# Mutating a minibinder against a PspA/IM30 family protein

Target, a PspA/IM30 family protein from Lentisphaerota (possibly one domain): MKSAFELAMERLGGNIRQYSDEQKEQLAEVDRLYESKIAQAKFAAADRLKKASNDSAQQEQIQNDLAVELRSLEEQRERKKEELRKQFNG

Starting minibinder: MSAKEIQRIVAEIILTALEDPSNDSHEKLREAMEAKARELFPDPDDQDIAMDLIRKFLEGVAGEPVAVLKVEAKRMRARLAQ

Predicted complex (target, then binder):
Amino acid sequence: MKSAFELAMERLGGNIRQYSDEQKEQLAEVDRLYESKIAQAKFAAADRLKKASNDSAQQEQIQNDLAVELRSLEEQRERKKEELRKQFNG
Amino acid sequence: MSAKEIQRIVAEIILTALEDPSNDSHEKLREAMEAKARELFPDPDDQDIAMDLIRKFLEGVAGEPVAVLKVEAKRMRARLAQ
């Protein structure tokens, strides 16, 4: 069982932001870039779905393609942020 | 300064303040810790982080008698010396 003292000392090591304003801006810039890419992908898929209104097989393919693209974009975003964090934490 | 270095220095500030017999109340502990943080962290961004860590520590132990905190600090020092 950990005492209140031990728990409070352990929390010193948790979730501390060490990044400068410039470094925070670099991470935010990556987020903005990928949010724009995600929004563009969703908009393009909505347009394709509208044009495929009477073809349920094509609609399913469009939805599946979007899901794959969104998963890929999220993975890319996280990789770029992790690369930046490695540079910042030297 | 890195977050890890700030954490290590703040932990030392806390333990050292508790080891000082003149710091026999929560208010004296707070004053000593905050004064030391102002001394050791002249960069205002580092100082803000250090102050937040100290305040959160003090909040977490606000319900404990100072004598208990001093015993816990002594125990932690002994463990770290192994």
């Amino acid at each position: 069982m950990k005492s209140a003292f031990e728990l409070a000392m352990e929390r010193l090591g948790g979730n501390i932001r060490q990044y400068s304003d410039e470094q925070k801006e670099q991470l935010a810039e990556v987020d903005r870039l990928y949010e724009s890419k995600i929004a563009q992908a969703k908009f393009a898929a909505a347009d394709r779905l509208k044009k495929a209104s009477n073809d349920s097989a094509q609609q399913e393919q469009i939805q599946n393609d979007l899901a794959v693209e969104l998963r890929s974009l999220e993975e890319q975003r996280e990789r770029k942020k992790e690369e930046l964090r490695k540079q910042f934490n030297g | 300064m890195s977050a890890k270095e700030i954490q290590r220095i703040v932990a030392e500030i806390i333990l050292t303040a508790l080891e000082d017999p003149s710091n026999d109340s929560h208010e004296k502990l707070r004053e000593a810790m905050e004064a030391k943080a102002r001394e050791l962290f002249p960069d205002p961004d580092d100082q803000d982080i250090a102050m937040d860590l100290i305040r959160k520590f003090l909040e977490g132990v606000a319900g404990e008698p100072v004598a208990v905190l001093k015993v816990e600090a002594k125990r932690m020092r002994a463990r770290l010396a192994q």

Every structure and outcome here is a model's prediction, with no laboratory measurement behind it.

## Design 1: p.Ala3Asp and p.Glu34Lys

Problem: How does the starting binder fare with p.Ala3Asp in helix 1 and p.Glu34Lys in helix 2?

Solution: It ranks higher and becomes the running best. Binder Ala3 rests against target Ile16 and Gln18; aspartate keeps the first contact and hydrogen-bonds to the glutamine. Binder Lys34 grazes target Glu82, plausibly a better charge match than the unengaged glutamate. Binder Gln7 also gains a hydrogen bond to the target's Gly14 backbone, and binder Asp48 meets target Tyr19 and Leu27. Either mutation could be responsible.

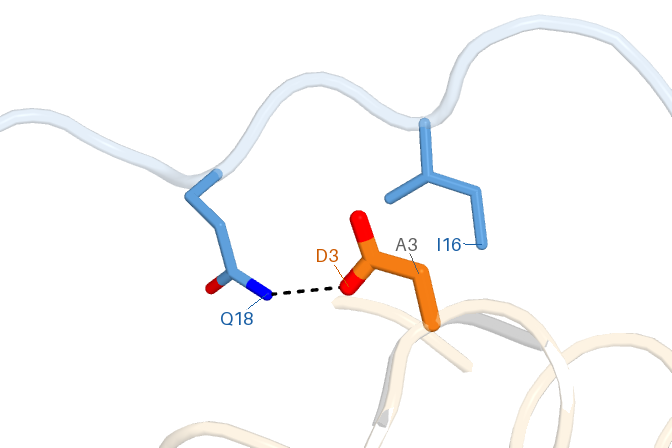
The p.Ala3Asp site with target Ile16 and Gln18, old binder overlaid on the new pose (old side chain gray, new orange, target residues blue). Here and below, any dashes link polar atoms that lie close in one sampled model; the text goes by what most predictions agree on, which may be fewer bonds.

## Design 2: p.Met76His

Problem: What does p.Met76His in helix 4 do?

Solution: Predicted affinity rises, and the mutation is kept. Histidine, like methionine, lies against target Phe5 and Met9, and its ring may suit the aromatic neighbor better. The gain comes although binder Gln7 and Ile14 stop packing against target Leu12, and Ile14 against target Met9.

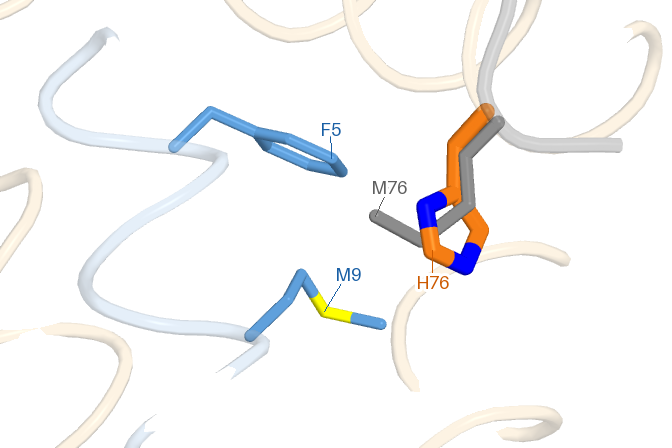
The p.Met76His site with target Phe5 and Met9.

## Design 3: p.Gln7Arg and p.Met51Asn

Problem: Where does a design with p.Gln7Arg in helix 1 and p.Met51Asn in helix 3 rank?

Solution: Lower, so the running best stands. Binder Gln7 hydrogen-bonds to the target backbone at Leu12 and Gly14, whereas the longer arginine bonds at Arg11 and Leu12. Binder Asn51 loses methionine's contact with target Arg85. The pose shifts, parting binder Asp3 from target Ile16 and Gln18, so the cost may extend beyond the mutated sites.

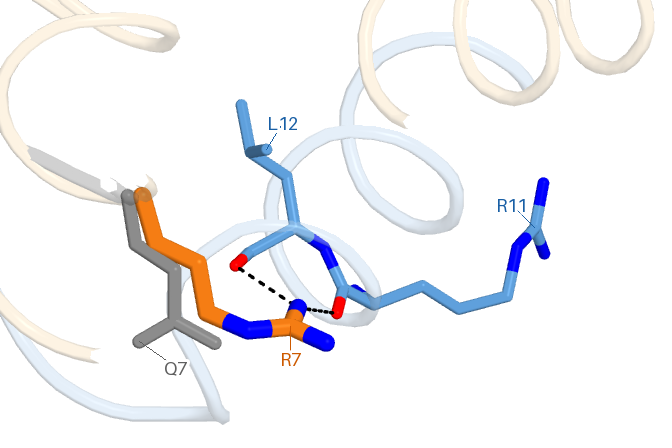
The p.Gln7Arg site with target Arg11 and Leu12, old binder overlaid on the new pose.

## Design 4: p.Asp43Glu and p.Asp45Asn

Problem: What follows from p.Asp43Glu in a loop and p.Asp45Asn in helix 3?

Solution: The calculation favors the pair, and both carry forward. Neither acid at binder position 43 steadily touches the target. Binder Asn45 keeps aspartate's contact with target Lys24 and adds a hydrogen bond to target Gln18. An amide can donate as well as accept such bonds, which may help, though its effect is not isolated.

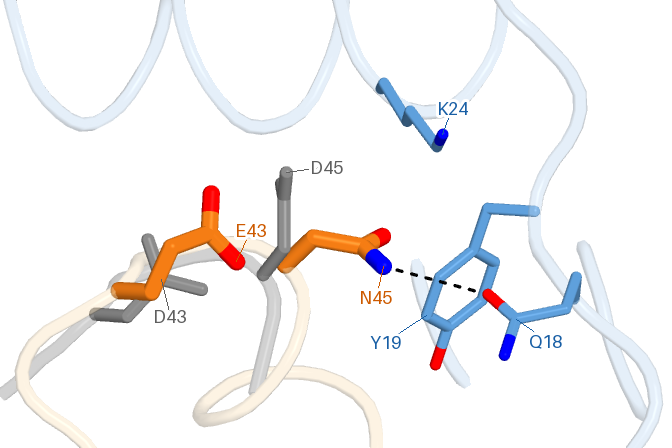
The p.Asp45Asn and p.Asp43Glu sites with target Gln18, Tyr19 and Lys24.

## Design 5: p.Arg38Ile and p.Leu53Met

Problem: How do p.Arg38Ile in helix 2 and p.Leu53Met in helix 3 fare?

Solution: Predicted affinity falls sharply, and neither is kept. Binder Ile38 removes a positive charge near target Arg77 but makes no lasting contact. Binder Leu53 touches target Leu12 and Ile16, while methionine reaches only Ile16. Binder Asp3 and Gln7 also lose target Ile16. Branched leucine may fit this patch better, although either mutation could be the cause.

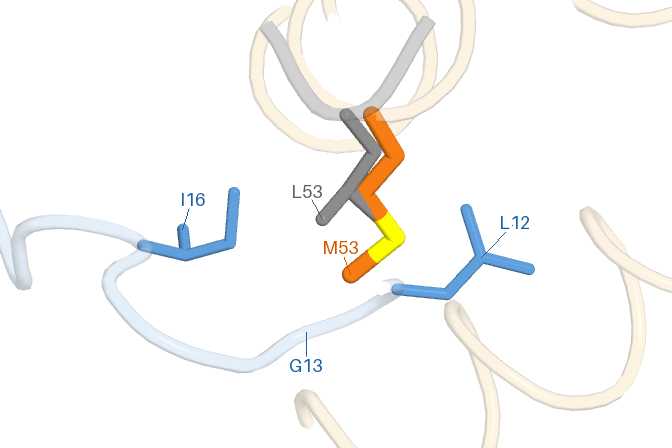
The p.Leu53Met site with target Leu12, Gly13 and Ile16.

## Design 6: p.Arg38Tyr and p.Asp52Glu

Problem: What happens with p.Arg38Tyr in helix 2 and p.Asp52Glu in helix 3?

Solution: The design ranks far lower and is dropped. Neither new side chain holds a target contact. The hydrogen bond from binder Asp52 to target Asn89 disappears, as does packing of binder Ile49, Met51 and Arg55 against target Tyr19, Arg85 and Lys86, respectively. Glutamate may be too long here, but losing binder Arg38 could also matter.

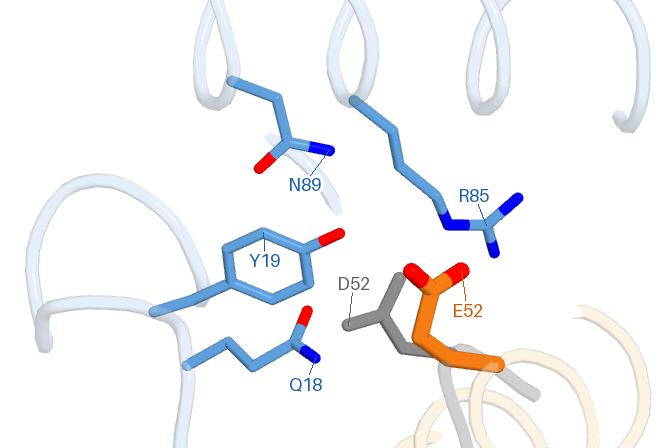
The p.Asp52Glu site with target Gln18, Tyr19, Arg85 and Asn89.

## Design 7: p.Asn45Asp and p.Glu72Gln

Problem: What is the effect of p.Asn45Asp in helix 3 with p.Glu72Gln in helix 4?

Solution: Predicted affinity is about level, and the running best stays. Binder Asp45 gives up the hydrogen bond to target Gln18. Binder Gln72 still touches target Phe5, but sheds both a hydrogen bond to target Ser3 and a negative charge beside target Glu6. Reduced repulsion may offset the lost bonds.

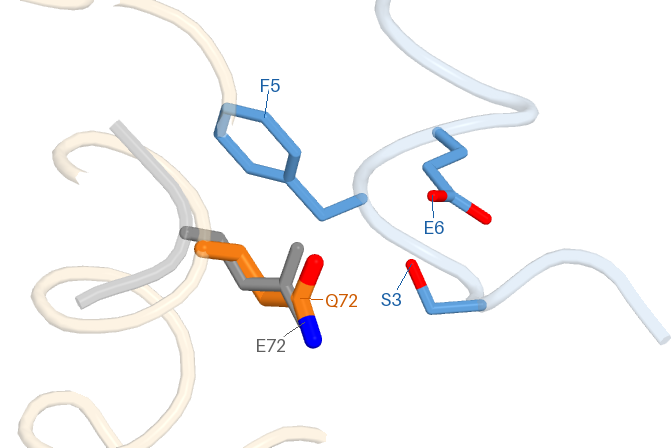
The p.Glu72Gln site with target Ser3, Phe5 and Glu6.

## Design 8: p.Gln7Asn and p.Asn45Ser

Problem: How does the calculation treat p.Gln7Asn in helix 1 with p.Asn45Ser in helix 3?

Solution: The pair is strongly disfavored and discarded. Binder Asn7 bonds to the target backbone at Gly13 instead of Leu12 and Gly14, and no longer reaches target Ile16. Binder Ser45 loses target Gln18 and Lys24. Both side chains remain polar but may be too short for the former partners.

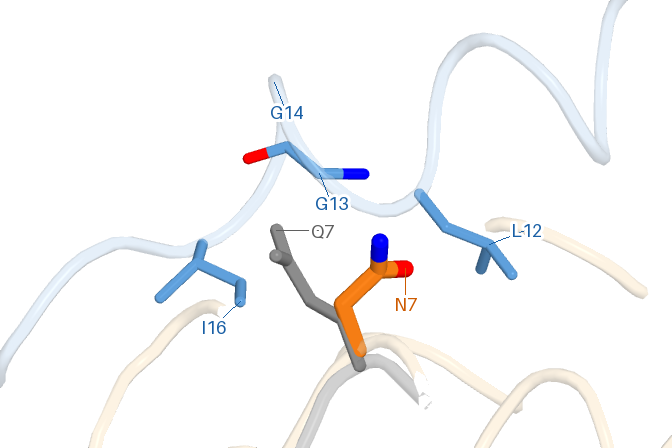
The p.Gln7Asn site with target Leu12, Gly13, Gly14 and Ile16.

## Design 9: p.Gln7Glu and p.Asp48Leu

Problem: What do p.Gln7Glu in helix 1 and p.Asp48Leu in helix 3 do?

Solution: Predicted affinity falls steeply, and both are dropped. The model cannot place this binder reliably, so only the old contacts offer clues. Glutamate cannot donate the hydrogen bonds that binder Gln7 can offer the target backbone. Leucine cannot reproduce binder Asp48's salt bridges with target Lys81 and Arg85. Either loss might be decisive.

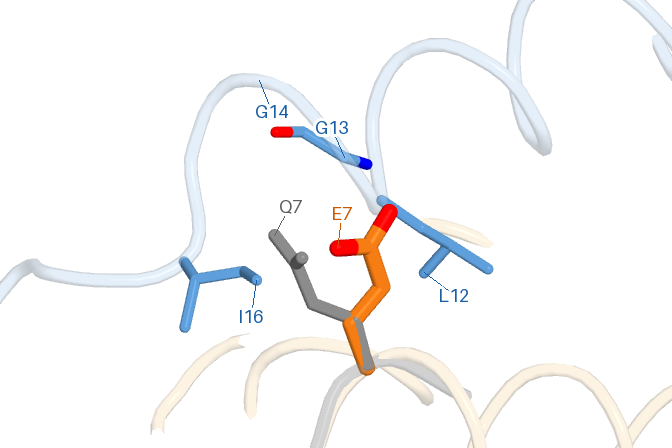
The p.Gln7Glu site with target Leu12, Gly13, Gly14 and Ile16.

## Design 10: p.Asn45Asp and p.His76Tyr

Problem: Where do p.Asn45Asp in helix 3 and p.His76Tyr in helix 4 leave the design?

Solution: It ranks lower and is set aside. Binder Asp45 again lacks the bond to target Gln18, and binder Ile49 loses target Tyr19. Binder Tyr76 touches target Phe5 and Met9 just as histidine does. The larger ring may fit less well, but the contacts do not establish that.

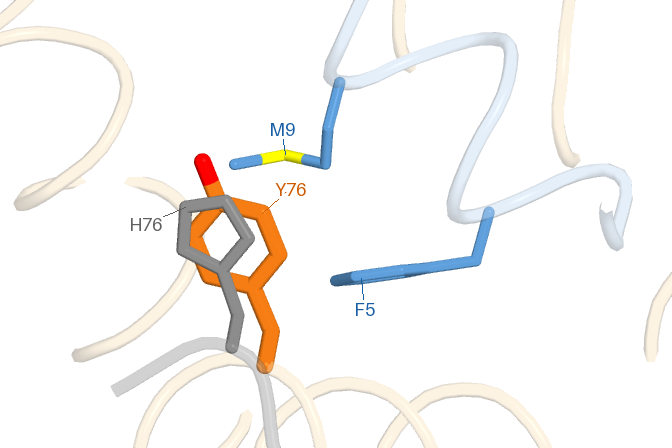
The p.His76Tyr site with target Phe5 and Met9.

## Design 11: p.Asp3Lys and p.Leu69Phe

Problem: What comes of p.Asp3Lys in helix 1 and p.Leu69Phe in helix 4?

Solution: The calculation heavily disfavors them, so neither stays. No dependable complex emerges. Reversing binder Asp3's charge may break its hydrogen bond to target Gln18, while enlarging binder Leu69 may crowd its partner, target Phe5.

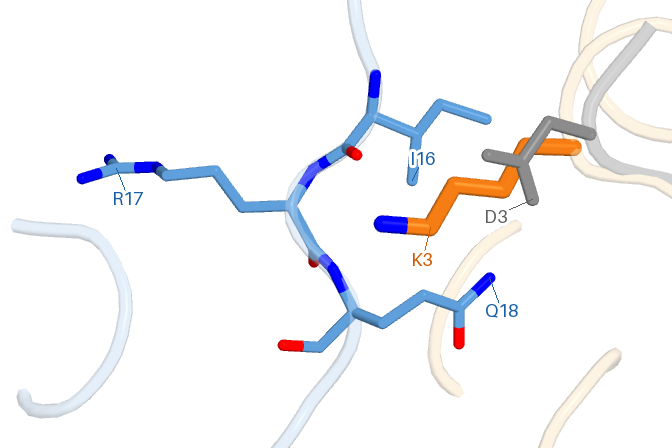
The p.Asp3Lys site with target Ile16, Arg17 and Gln18, variant overlaid on the earlier pose.

## Design 12: p.Ile14Val

Problem: How does p.Ile14Val in helix 1 compare with the running best?

Solution: It ranks far lower, and isoleucine stays. Both side chains only brush target Met9 and Leu12. Binder Leu15 gains target Met9, while binder Ile49 loses target Tyr19. These modest changes do not explain so large a fall.

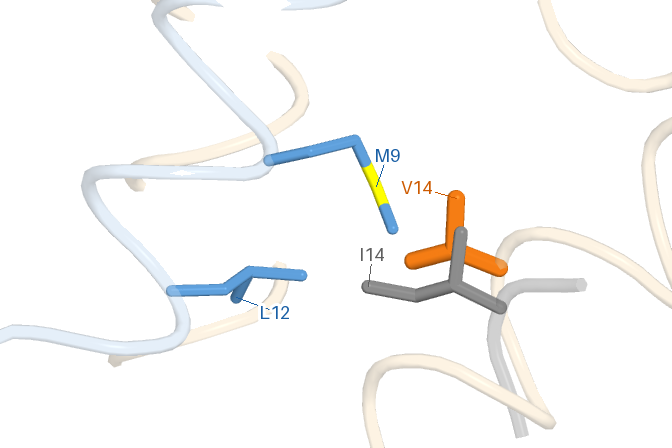
The p.Ile14Val site with target Met9 and Leu12.

## Design 13: p.Ala62Ser and p.Glu72Asp

Problem: What happens with p.Ala62Ser in a loop and p.Glu72Asp in helix 4?

Solution: Predicted affinity rises, giving a new running best. Binder position 62 has no stable target partner before or after. The shorter Asp72 retains target Phe5, loses the bond to target Ser3 and no longer sits close to target Glu6. Less repulsion may contribute, but Gln72 also removes it without a net gain in design 7, and neither mutation is tested alone.

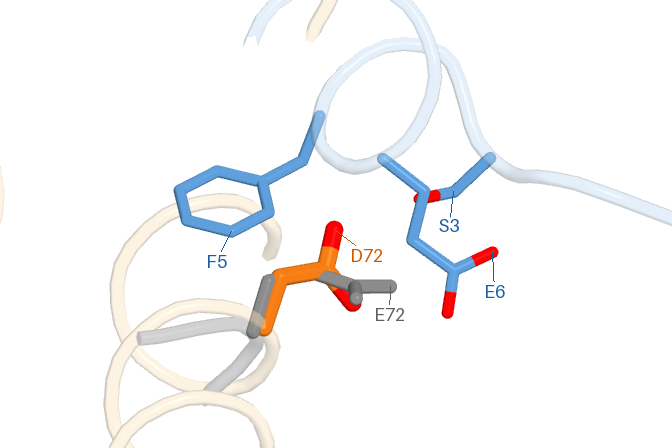
The p.Glu72Asp site with target Ser3, Phe5 and Glu6.

## Design 14: p.Leu15Phe and p.Leu18Arg

Problem: How do p.Leu15Phe and p.Leu18Arg, both in helix 1, fare?

Solution: They are strongly disfavored by the calculation and dropped. The binder's placement becomes uncertain. Beforehand, binder Leu18 rests against target Phe5 and binder Leu15 skims it, so added charge or bulk may disrupt this hydrophobic site.

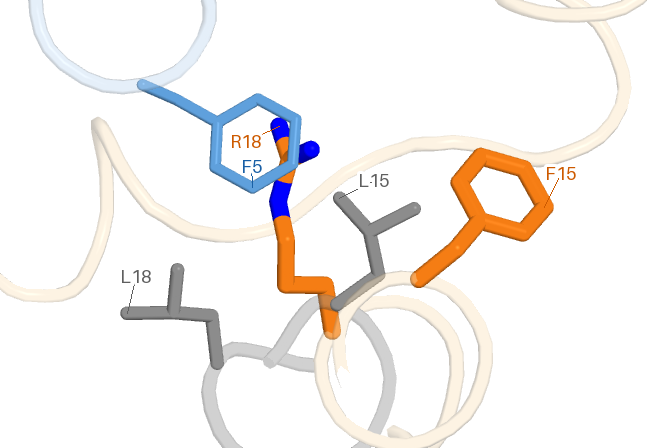
The p.Leu18Arg and p.Leu15Phe sites with target Phe5.

## Design 15: p.Lys56Leu and p.Ala73Gly

Problem: What follows from p.Lys56Leu in helix 3 and p.Ala73Gly in helix 4?

Solution: Predicted affinity falls a long way, leaving the running best unchanged. The model finds no trustworthy arrangement. Binder Lys56 only grazes target Asn89, whereas binder Ala73 sits against target Phe5. Glycine removes that methyl group and tends to loosen helices, a plausible but unproven cause.

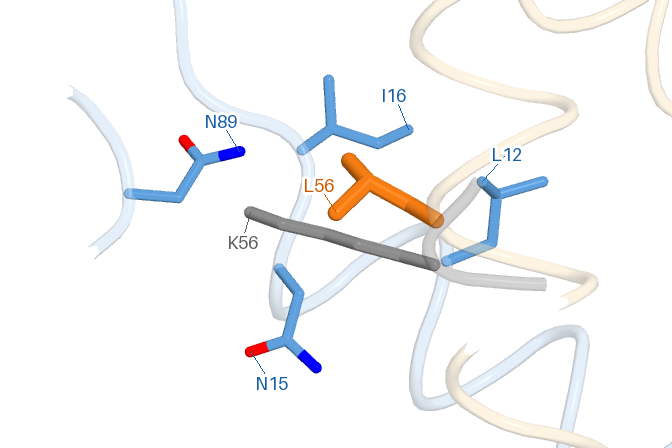
The p.Lys56Leu site with target Leu12, Asn15, Ile16 and Asn89.

## Design 16: p.Asn45Trp and p.Phe57Leu

Problem: Where does a design with p.Asn45Trp and p.Phe57Leu, both in helix 3, rank?

Solution: Far lower, and it is discarded. Binder Trp45 keeps target Lys24 and adds Tyr19, which binder Ile49 loses. Binder Leu57 retains target Ala8 and Met9 but loses Phe5, although binder Ile14, Leu15 and Val61 now touch that ring. Lost aromatic packing, tryptophan's bulk or both may be responsible.

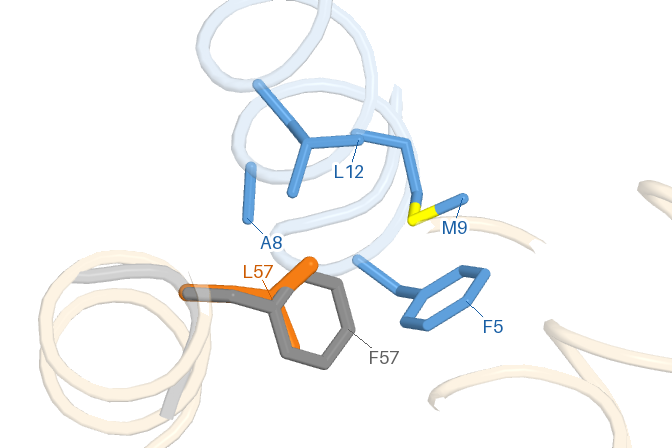
The p.Phe57Leu site with target Phe5, Ala8, Met9 and Leu12.

## What this target wants from a binder

Design 13 is the overall best and ranks far above the start. It carries p.Ala3Asp, p.Glu34Lys, p.Asp43Glu, p.Asp45Asn, p.Ala62Ser, p.Glu72Asp and p.Met76His.

Final sequence: MSDKEIQRIVAEIILTALEDPSNDSHEKLREAMKAKARELFPEPNDQDIAMDLIRKFLEGVSGEPVAVLKVDAKRHRARLAQ

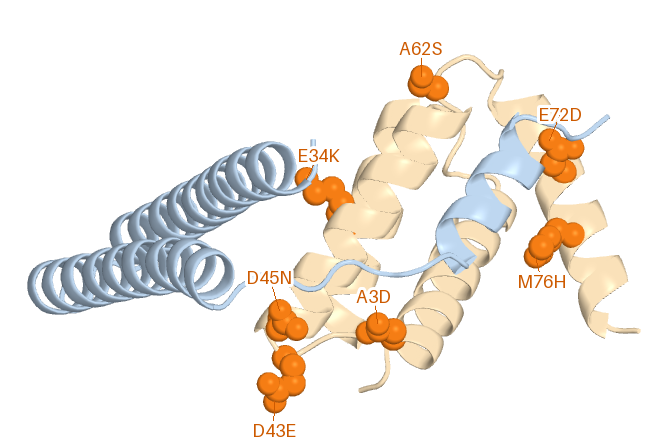
The final complex, target pale blue and binder pale orange, with side chains that differ from the start as orange spheres.

The predictions favor a close, largely hydrophobic fit around target Phe5, built from binder Leu18, Phe57, Leu69, Ala73 and His76, with a short Asp72 alongside. Only His76 has a benefit shown in isolation. Nearby, binder Val10 and Leu53 cover target Leu12, and isoleucine is preferred to valine at binder position 14.

They also favor polar side chains of matched length and charge. Binder Gln7 bonds to the target backbone at Leu12 and Gly14, binder Asp3 to target Gln18, and binder Asp52 to target Asn89. Salt bridges join binder Asp48 to target Lys81 and Arg85, binder Lys34 to target Glu82, and binder Arg79 to target Glu6.

Mostly on the evidence of paired mutations, the predictions advise against replacing binder Gln7, Arg38, Asp48, Asp52 or Leu53, reversing the charge of binder Asp3, and either crowding target Phe5 or stripping away its packing.